Biochemist: This site mixes exposed aromatic and methionine side chains with charged and polar groups. How does a binder cover the greasy parts without stranding a charge? The target is an SH3 domain-containing protein from Enterobacterales, and the binder is a 64-residue minibinder.

Target sequence: MRIFVVLTTFLLVSFNCFSQTQCEEKDNLAQQKGVRFDSYNNGFSVTGHGRLYFYSAPDVACKNKDTFIVPGDVVNAYLDFNGYYSVMYFRGDGSQVEGWVKSSRLKENGTGNGPKQ

Starting binder: EELLVEFKGRQYTLRFLVYQIVLAAQKGYSSKFIKNIFKIAEELQKKYGKRFEEELREALKKVQ

Modelled complex:
Amino acid sequence: MRIFVVLTTFLLVSFNCFSQTQCEEKDNLAQQKGVRFDSYNNGFSVTGHGRLYFYSAPDVACKNKDTFIVPGDVVNAYLDFNGYYSVMYFRGDGSQVEGWVKSSRLKENGTGNGPKQ
Amino acid sequence: EELLVEFKGRQYTLRFLVYQIVLAAQKGYSSKFIKNIFKIAEELQKKYGKRFEEELREALKKVQ
């Protein structure tokens, strides 16, 4: 009976660690395999309706419910992977938000922040 | 040659980061905001030196 309880507890702890590790691994893979945007034309505006949430990795399971941008917000994209763009966004208080957002809610706005290629 | 760097657990080119810093500084929201931007710039300058200064110079040309 005590061995069963220990094994059950170990499995539950391992499951939680495995779930966290999966998003980190997916983000690492996406950073290695993602396609860089041309810095000359990497400006995007948020389109559609409602909040556009950030993800810690380009996977639906990795959504951050507390971090979002809204239609009309402007970001600069760095990588394109699996239907997500990695972006950087500065809030009005000076903090940075980095992560992935779904590309279907982003539209090129003809701007960029780097030299022409 | 573009230099790859790590920032807050993610990899970027130094050029991209420097551009983000310059664009953020142009917004000029508050003294706390500007202090945070200078802290980031100082950290990058300490680590990358002349490469940081070159990227900063190029970024400033773009925003003018």

Structural biologist: It has to match both shape and polarity. Every structure and binding change here is computed from modelled interfaces, not measured. Each candidate is compared with the incumbent, the best design so far.

Biochemist: Take the binder's glutamine 20 to aspartate, with tyrosine 29 to glutamate.

Structural biologist: Predicted binding is weaker, and the complex cannot be placed reliably. Gln20, in the binder's first helix, lies against the target's Met88 and Phe90, while Tyr29, in a binder loop, grazes the target's Arg91. A charge near that nonpolar patch may be costly, but either substitution could be responsible.

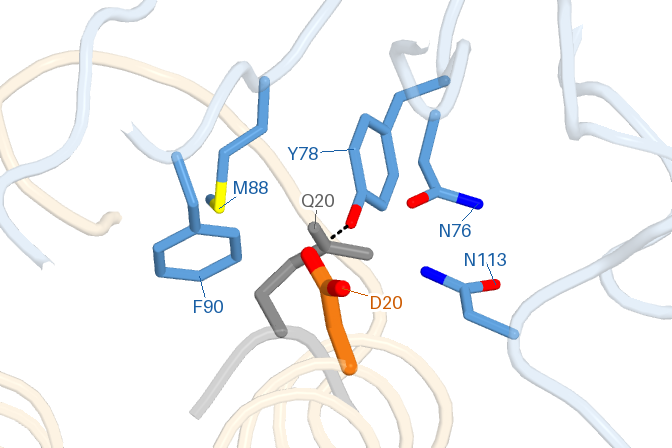
Glutamine 20 to aspartate near the target's Met88 and Phe90, with the old side chain gray, the new one orange and target residues blue. These views use one predicted model apiece and draw its polar contacts as dashes; some don't hold up in repeat predictions, and the text doesn't count them.

Biochemist: What about glutamate 2 to phenylalanine and alanine 24 to arginine?

Structural biologist: They are expected to reduce affinity sharply, with no dependable binding geometry. Phenylalanine cannot keep the salt bridge from the binder's Glu2 to the target's Arg36. Arginine may also crowd the target's Phe90, where the binder's small Ala24 sits.

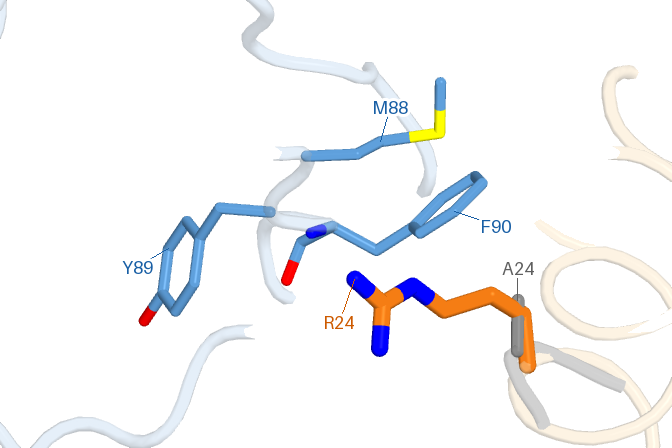
Alanine 24 to arginine, overlaid on the earlier pose near the target's Met88 and Phe90.

Biochemist: Tyrosine 12 to aspartate, with arginine 15 to methionine?

Structural biologist: Predicted binding is greatly reduced and the pose uncertain. From the binder's second strand, Tyr12 rests on the target's Tyr78 and Met88, and a short carboxylate seems a poor replacement for its ring. The binder's Arg15, which meets the target's Pro115, changes too, so the blame is unresolved.

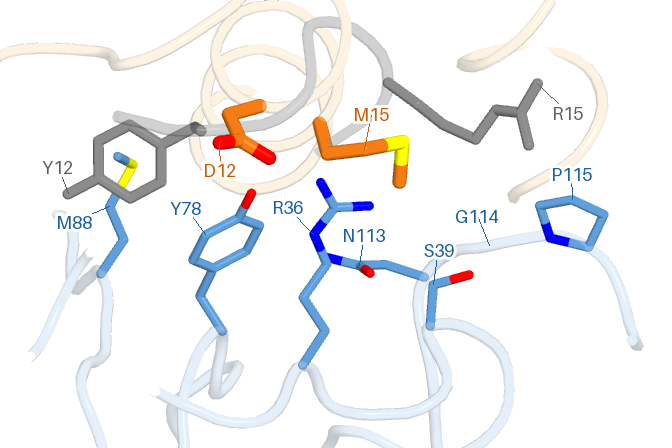
Tyrosine 12 to aspartate and arginine 15 to methionine, overlaid on the earlier pose near the target's Tyr78, Met88 and Pro115.

Biochemist: How do glutamate 2 to isoleucine and phenylalanine 33 to tryptophan fare?

Structural biologist: Predicted binding is much weaker, without a trustworthy pose. The acid that pairs with the target's Arg36 is gone again. Phe33, in the binder's second helix, fits against the target's Phe90, Asp93 and Gly94, where a larger ring may lack room.

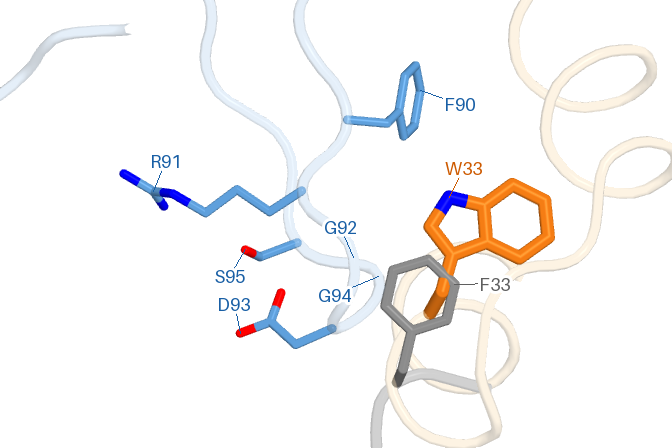
Phenylalanine 33 to tryptophan beside the target's Phe90, Asp93 and Gly94.

Biochemist: And tyrosine 12 to proline with tyrosine 29 to tryptophan?

Structural biologist: The pair is expected to reduce affinity severely, and no clear arrangement emerges. Proline removes the ring covering the target's Tyr78 and Met88 and may distort the binder's strand. That seems likelier to matter than the glancing contact at binder position 29, though neither is isolated.

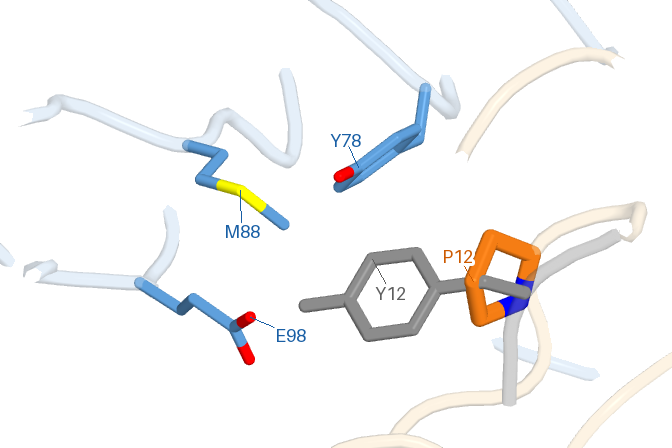
Tyrosine 12 to proline beside the target's Tyr78 and Met88.

Biochemist: Consider arginine 10 to glutamate and tyrosine 12 to glutamate.

Structural biologist: Predicted binding is far weaker, with the placement unsettled. The binder's Arg10 forms a salt bridge with the target's Asp27, touches its Gln31 and hydrogen bonds to its Ser56 backbone. Reversing that charge probably brings repulsion, while binder position 12 again loses its ring. The starting design is still the incumbent.

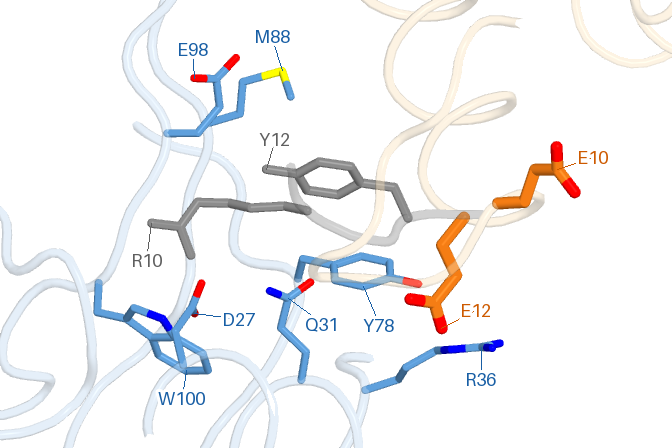
Arginine 10 to glutamate and tyrosine 12 to glutamate, overlaid on the earlier pose near the target's Asp27, Gln31 and Tyr78.

Biochemist: What about phenylalanine 16 to isoleucine and glutamine 20 to asparagine?

Structural biologist: Predicted binding is improved, and this candidate becomes the incumbent. Binder position 16 leaves the target's Asn76 and Met88 for its Ser39 and Asn42, keeping Tyr78. Binder position 20 trades the target's Met88 and Phe90 for hydrogen bonds to its Asn42 and Tyr78, plus contact with Asn76. A short, neutral amide plausibly suits those polar partners, but the substitutions share the credit.

Elsewhere, the binder's Arg15 and Tyr19 reach the target's Tyr40, and the binder's Ile40 meets the target's Gln96. The gain comes although the binder's Glu2 loses its salt bridge and its Thr13 loses a backbone hydrogen bond and contact with the target's Tyr78.

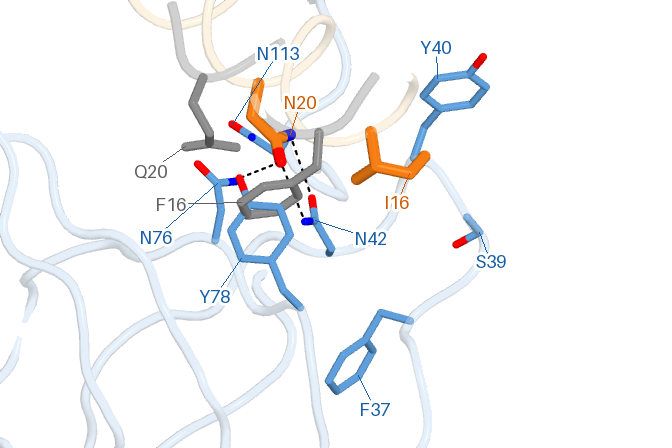
Phenylalanine 16 to isoleucine and glutamine 20 to asparagine among the target's Ser39, Asn42, Asn76 and Tyr78.

Biochemist: Tyrosine 19 to histidine, with phenylalanine 33 to alanine?

Structural biologist: Those are expected to reduce affinity. The binder's His19 keeps the contact with the target's Tyr40, but its Ala33 only skims the target's Gly92, Asp93 and Gly94, which phenylalanine covers. Glycines leave backbone exposed for a flat ring to lie on, so the lost coverage may contribute.

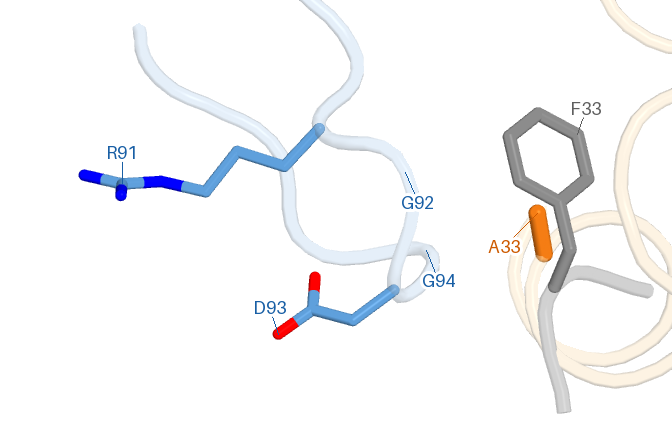
Phenylalanine 33 to alanine beside the target's Gly92, Asp93 and Gly94.

Biochemist: What does glutamine 11 to arginine do alone?

Structural biologist: Predicted binding is reduced. Either residue, in the binder's second strand, makes a backbone hydrogen bond to the target's Gln31, so the contacts do not explain the drop.

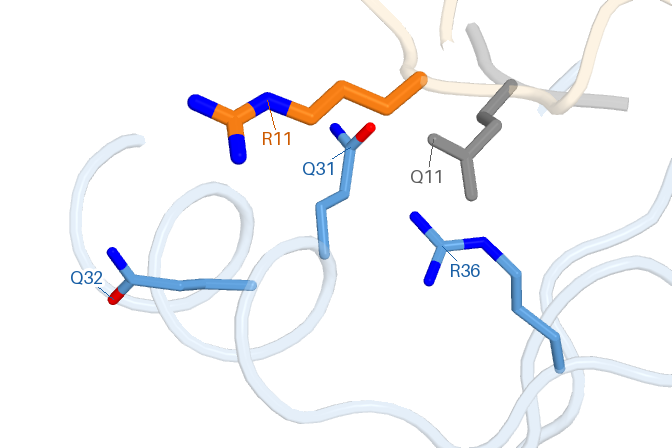
Glutamine 11 to arginine near the target's Gln31, Gln32 and Arg36.

Biochemist: Take phenylalanine 33 to asparagine with asparagine 36 to threonine.

Structural biologist: Predicted binding is much weaker, and the pose becomes unreliable. Both binder positions face the same target loop. Phe33 covers it, while Asn36 hydrogen bonds to the backbone of the target's Asp93 and touches its Gly94, so either loss could matter.

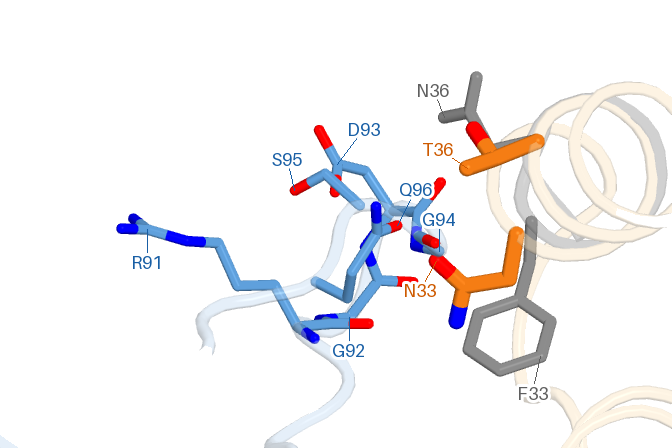
Phenylalanine 33 to asparagine and asparagine 36 to threonine, overlaid on the earlier pose near the target's Asp93 and Gly94.

Biochemist: And asparagine 36 to threonine by itself?

Structural biologist: Even alone, it is expected to reduce affinity greatly, leaving the geometry in doubt. Threonine is shorter and branches near the backbone, so it probably cannot reproduce the amide's hydrogen bond to the target's Asp93. This substitution could account for the previous result.

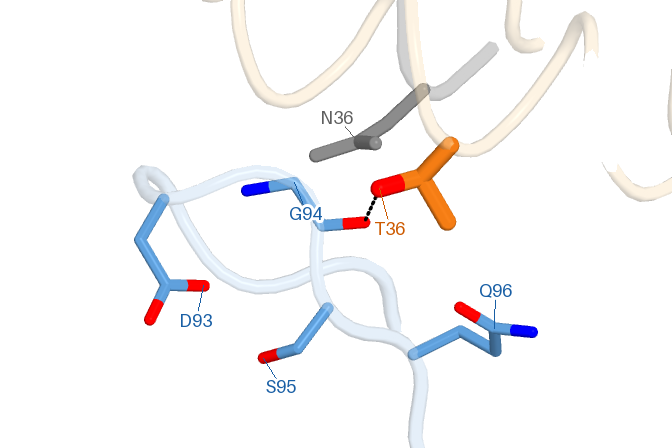
Asparagine 36 to threonine beside the target's Asp93 and Gly94.

Biochemist: What about tyrosine 12 to phenylalanine?

Structural biologist: Predicted binding is far weaker, with no secure pose. Only a hydroxyl is removed, so a ring alone is apparently insufficient against the target's Tyr78 and Met88. The modelled tyrosine shows no hydrogen bond to the target, which leaves the size of the loss unexplained.

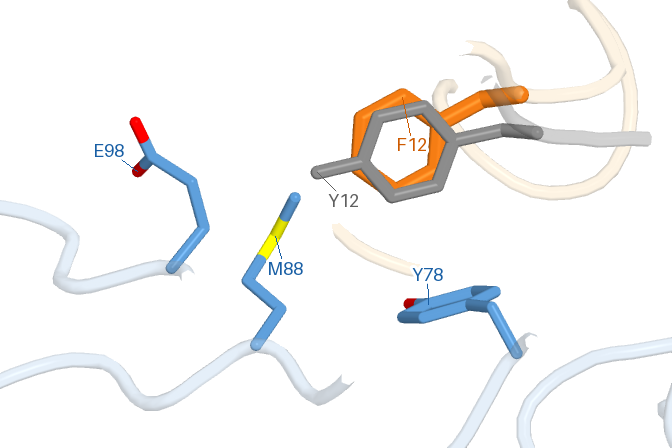
Tyrosine 12 to phenylalanine near the target's Tyr78, Met88 and Glu98.

Biochemist: Now glutamine 11 to arginine, together with isoleucine 40 to methionine?

Structural biologist: Predicted binding is stronger, and both substitutions enter the incumbent. The binder's Arg11 keeps the backbone hydrogen bond to the target's Gln31. In the binder's second helix, Ile40 touches just the target's Gln96, whereas Met40 also reaches its Met88 and Phe90. Since the arginine alone is unfavorable, the gain probably comes from the longer, flexible methionine settling onto that nonpolar patch.

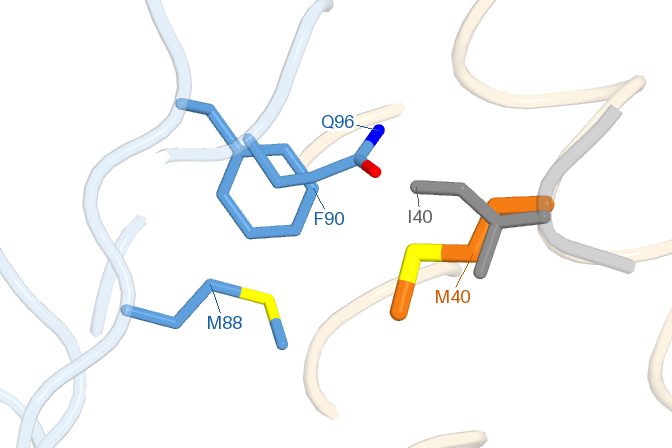
Isoleucine 40 to methionine beside the target's Met88, Phe90 and Gln96.

Biochemist: Tyrosine 12 to isoleucine, with valine 22 to alanine?

Structural biologist: Predicted binding is greatly reduced, and the binder finds no convincing placement. Its Val22 has no consistent target contact, though it could support the fold. Losing tyrosine against the target's Tyr78 and Met88 is the likelier cause, given the phenylalanine result.

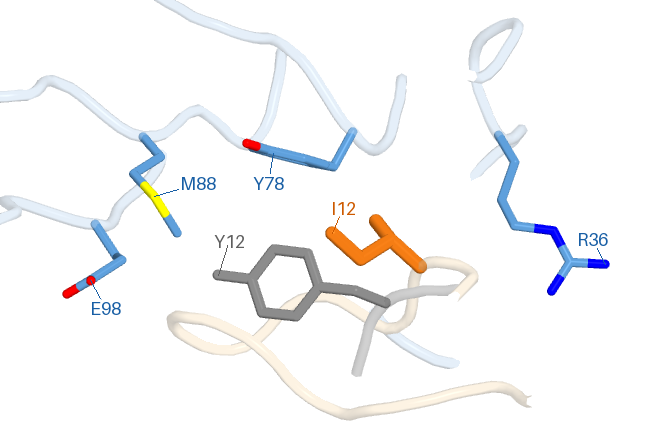
Tyrosine 12 to isoleucine, overlaid on the earlier pose near the target's Tyr78 and Met88.

Biochemist: How about phenylalanine 7 to proline?

Structural biologist: That is expected to reduce affinity markedly, and the pose is doubtful. Phe7, in the binder's first strand, leans on the target's Met88. Proline removes both the ring and a backbone NH, so lost contact and a disturbed strand are both plausible.

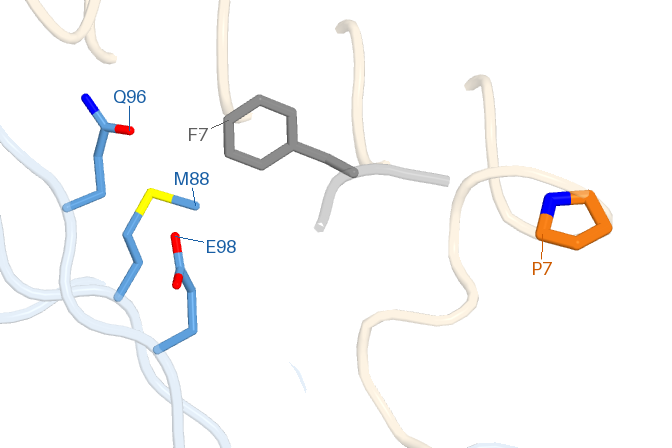
Phenylalanine 7 to proline, overlaid on the earlier pose near the target's Met88 and Gln96.

Biochemist: And leucine 4 to isoleucine?

Structural biologist: It is expected to enhance affinity, and it is kept. Leu4, in the binder's first strand, only brushes the target's Arg36, whereas Ile4 sits firmly against it. The binder's Thr13 also gains contact with the target's Asp38. Isoleucine's branching favors strands, which may help seat this segment.

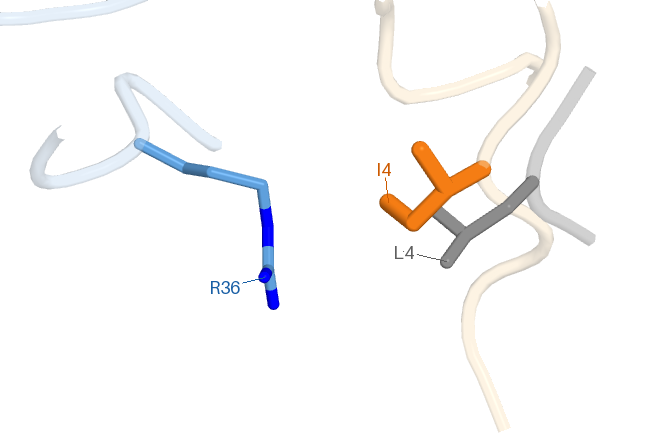
Leucine 4 to isoleucine beside the target's Arg36.

Biochemist: Which design comes out best overall?

Structural biologist: That candidate, with Ile4, Arg11, Ile16, Asn20 and Met40. Its modelled interface is confident, and predicted binding is far stronger than at the start.

Final binder: EELIVEFKGRRYTLRILVYNIVLAAQKGYSSKFIKNIFKMAEELQKKYGKRFEEELREALKKVQ

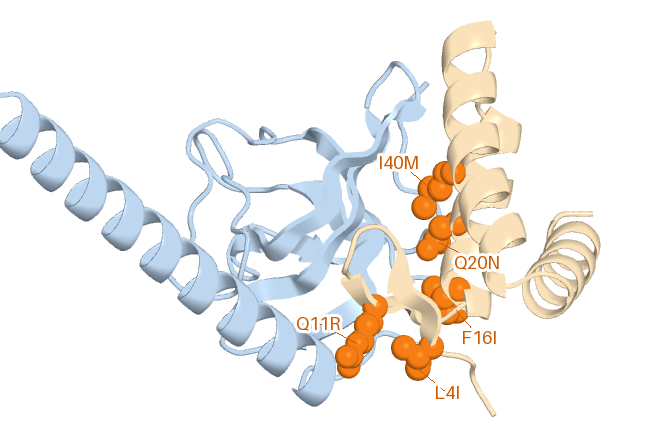
The whole final complex, with the target pale blue, the binder pale orange and side chains that differ from the start as orange spheres.

Biochemist: So what does this target want from a binder?

Structural biologist: The predictions favor nonpolar cover for the target's Tyr78, Met88 and Phe90, supplied by binder residues including Phe7, Tyr12, Ala24 and Met40. Position 12 appears to need tyrosine specifically. Isoleucine at binder position 4 suits the target's Arg36.

Around that patch, they favor well-placed amides: the binder's Asn36 for the target's Asp93 backbone, and its Asn20, paired with Ile16, for the target's Asn42 and Tyr78. With less isolated evidence, they also favor keeping the binder's Phe33 over the target's glycine-containing loop and its Arg10 opposite the target's Asp27.

They argue against proline in the binder's strands, acids facing the nonpolar patch, and assuming that a conservative substitution is harmless, particularly at binder positions 12 and 36.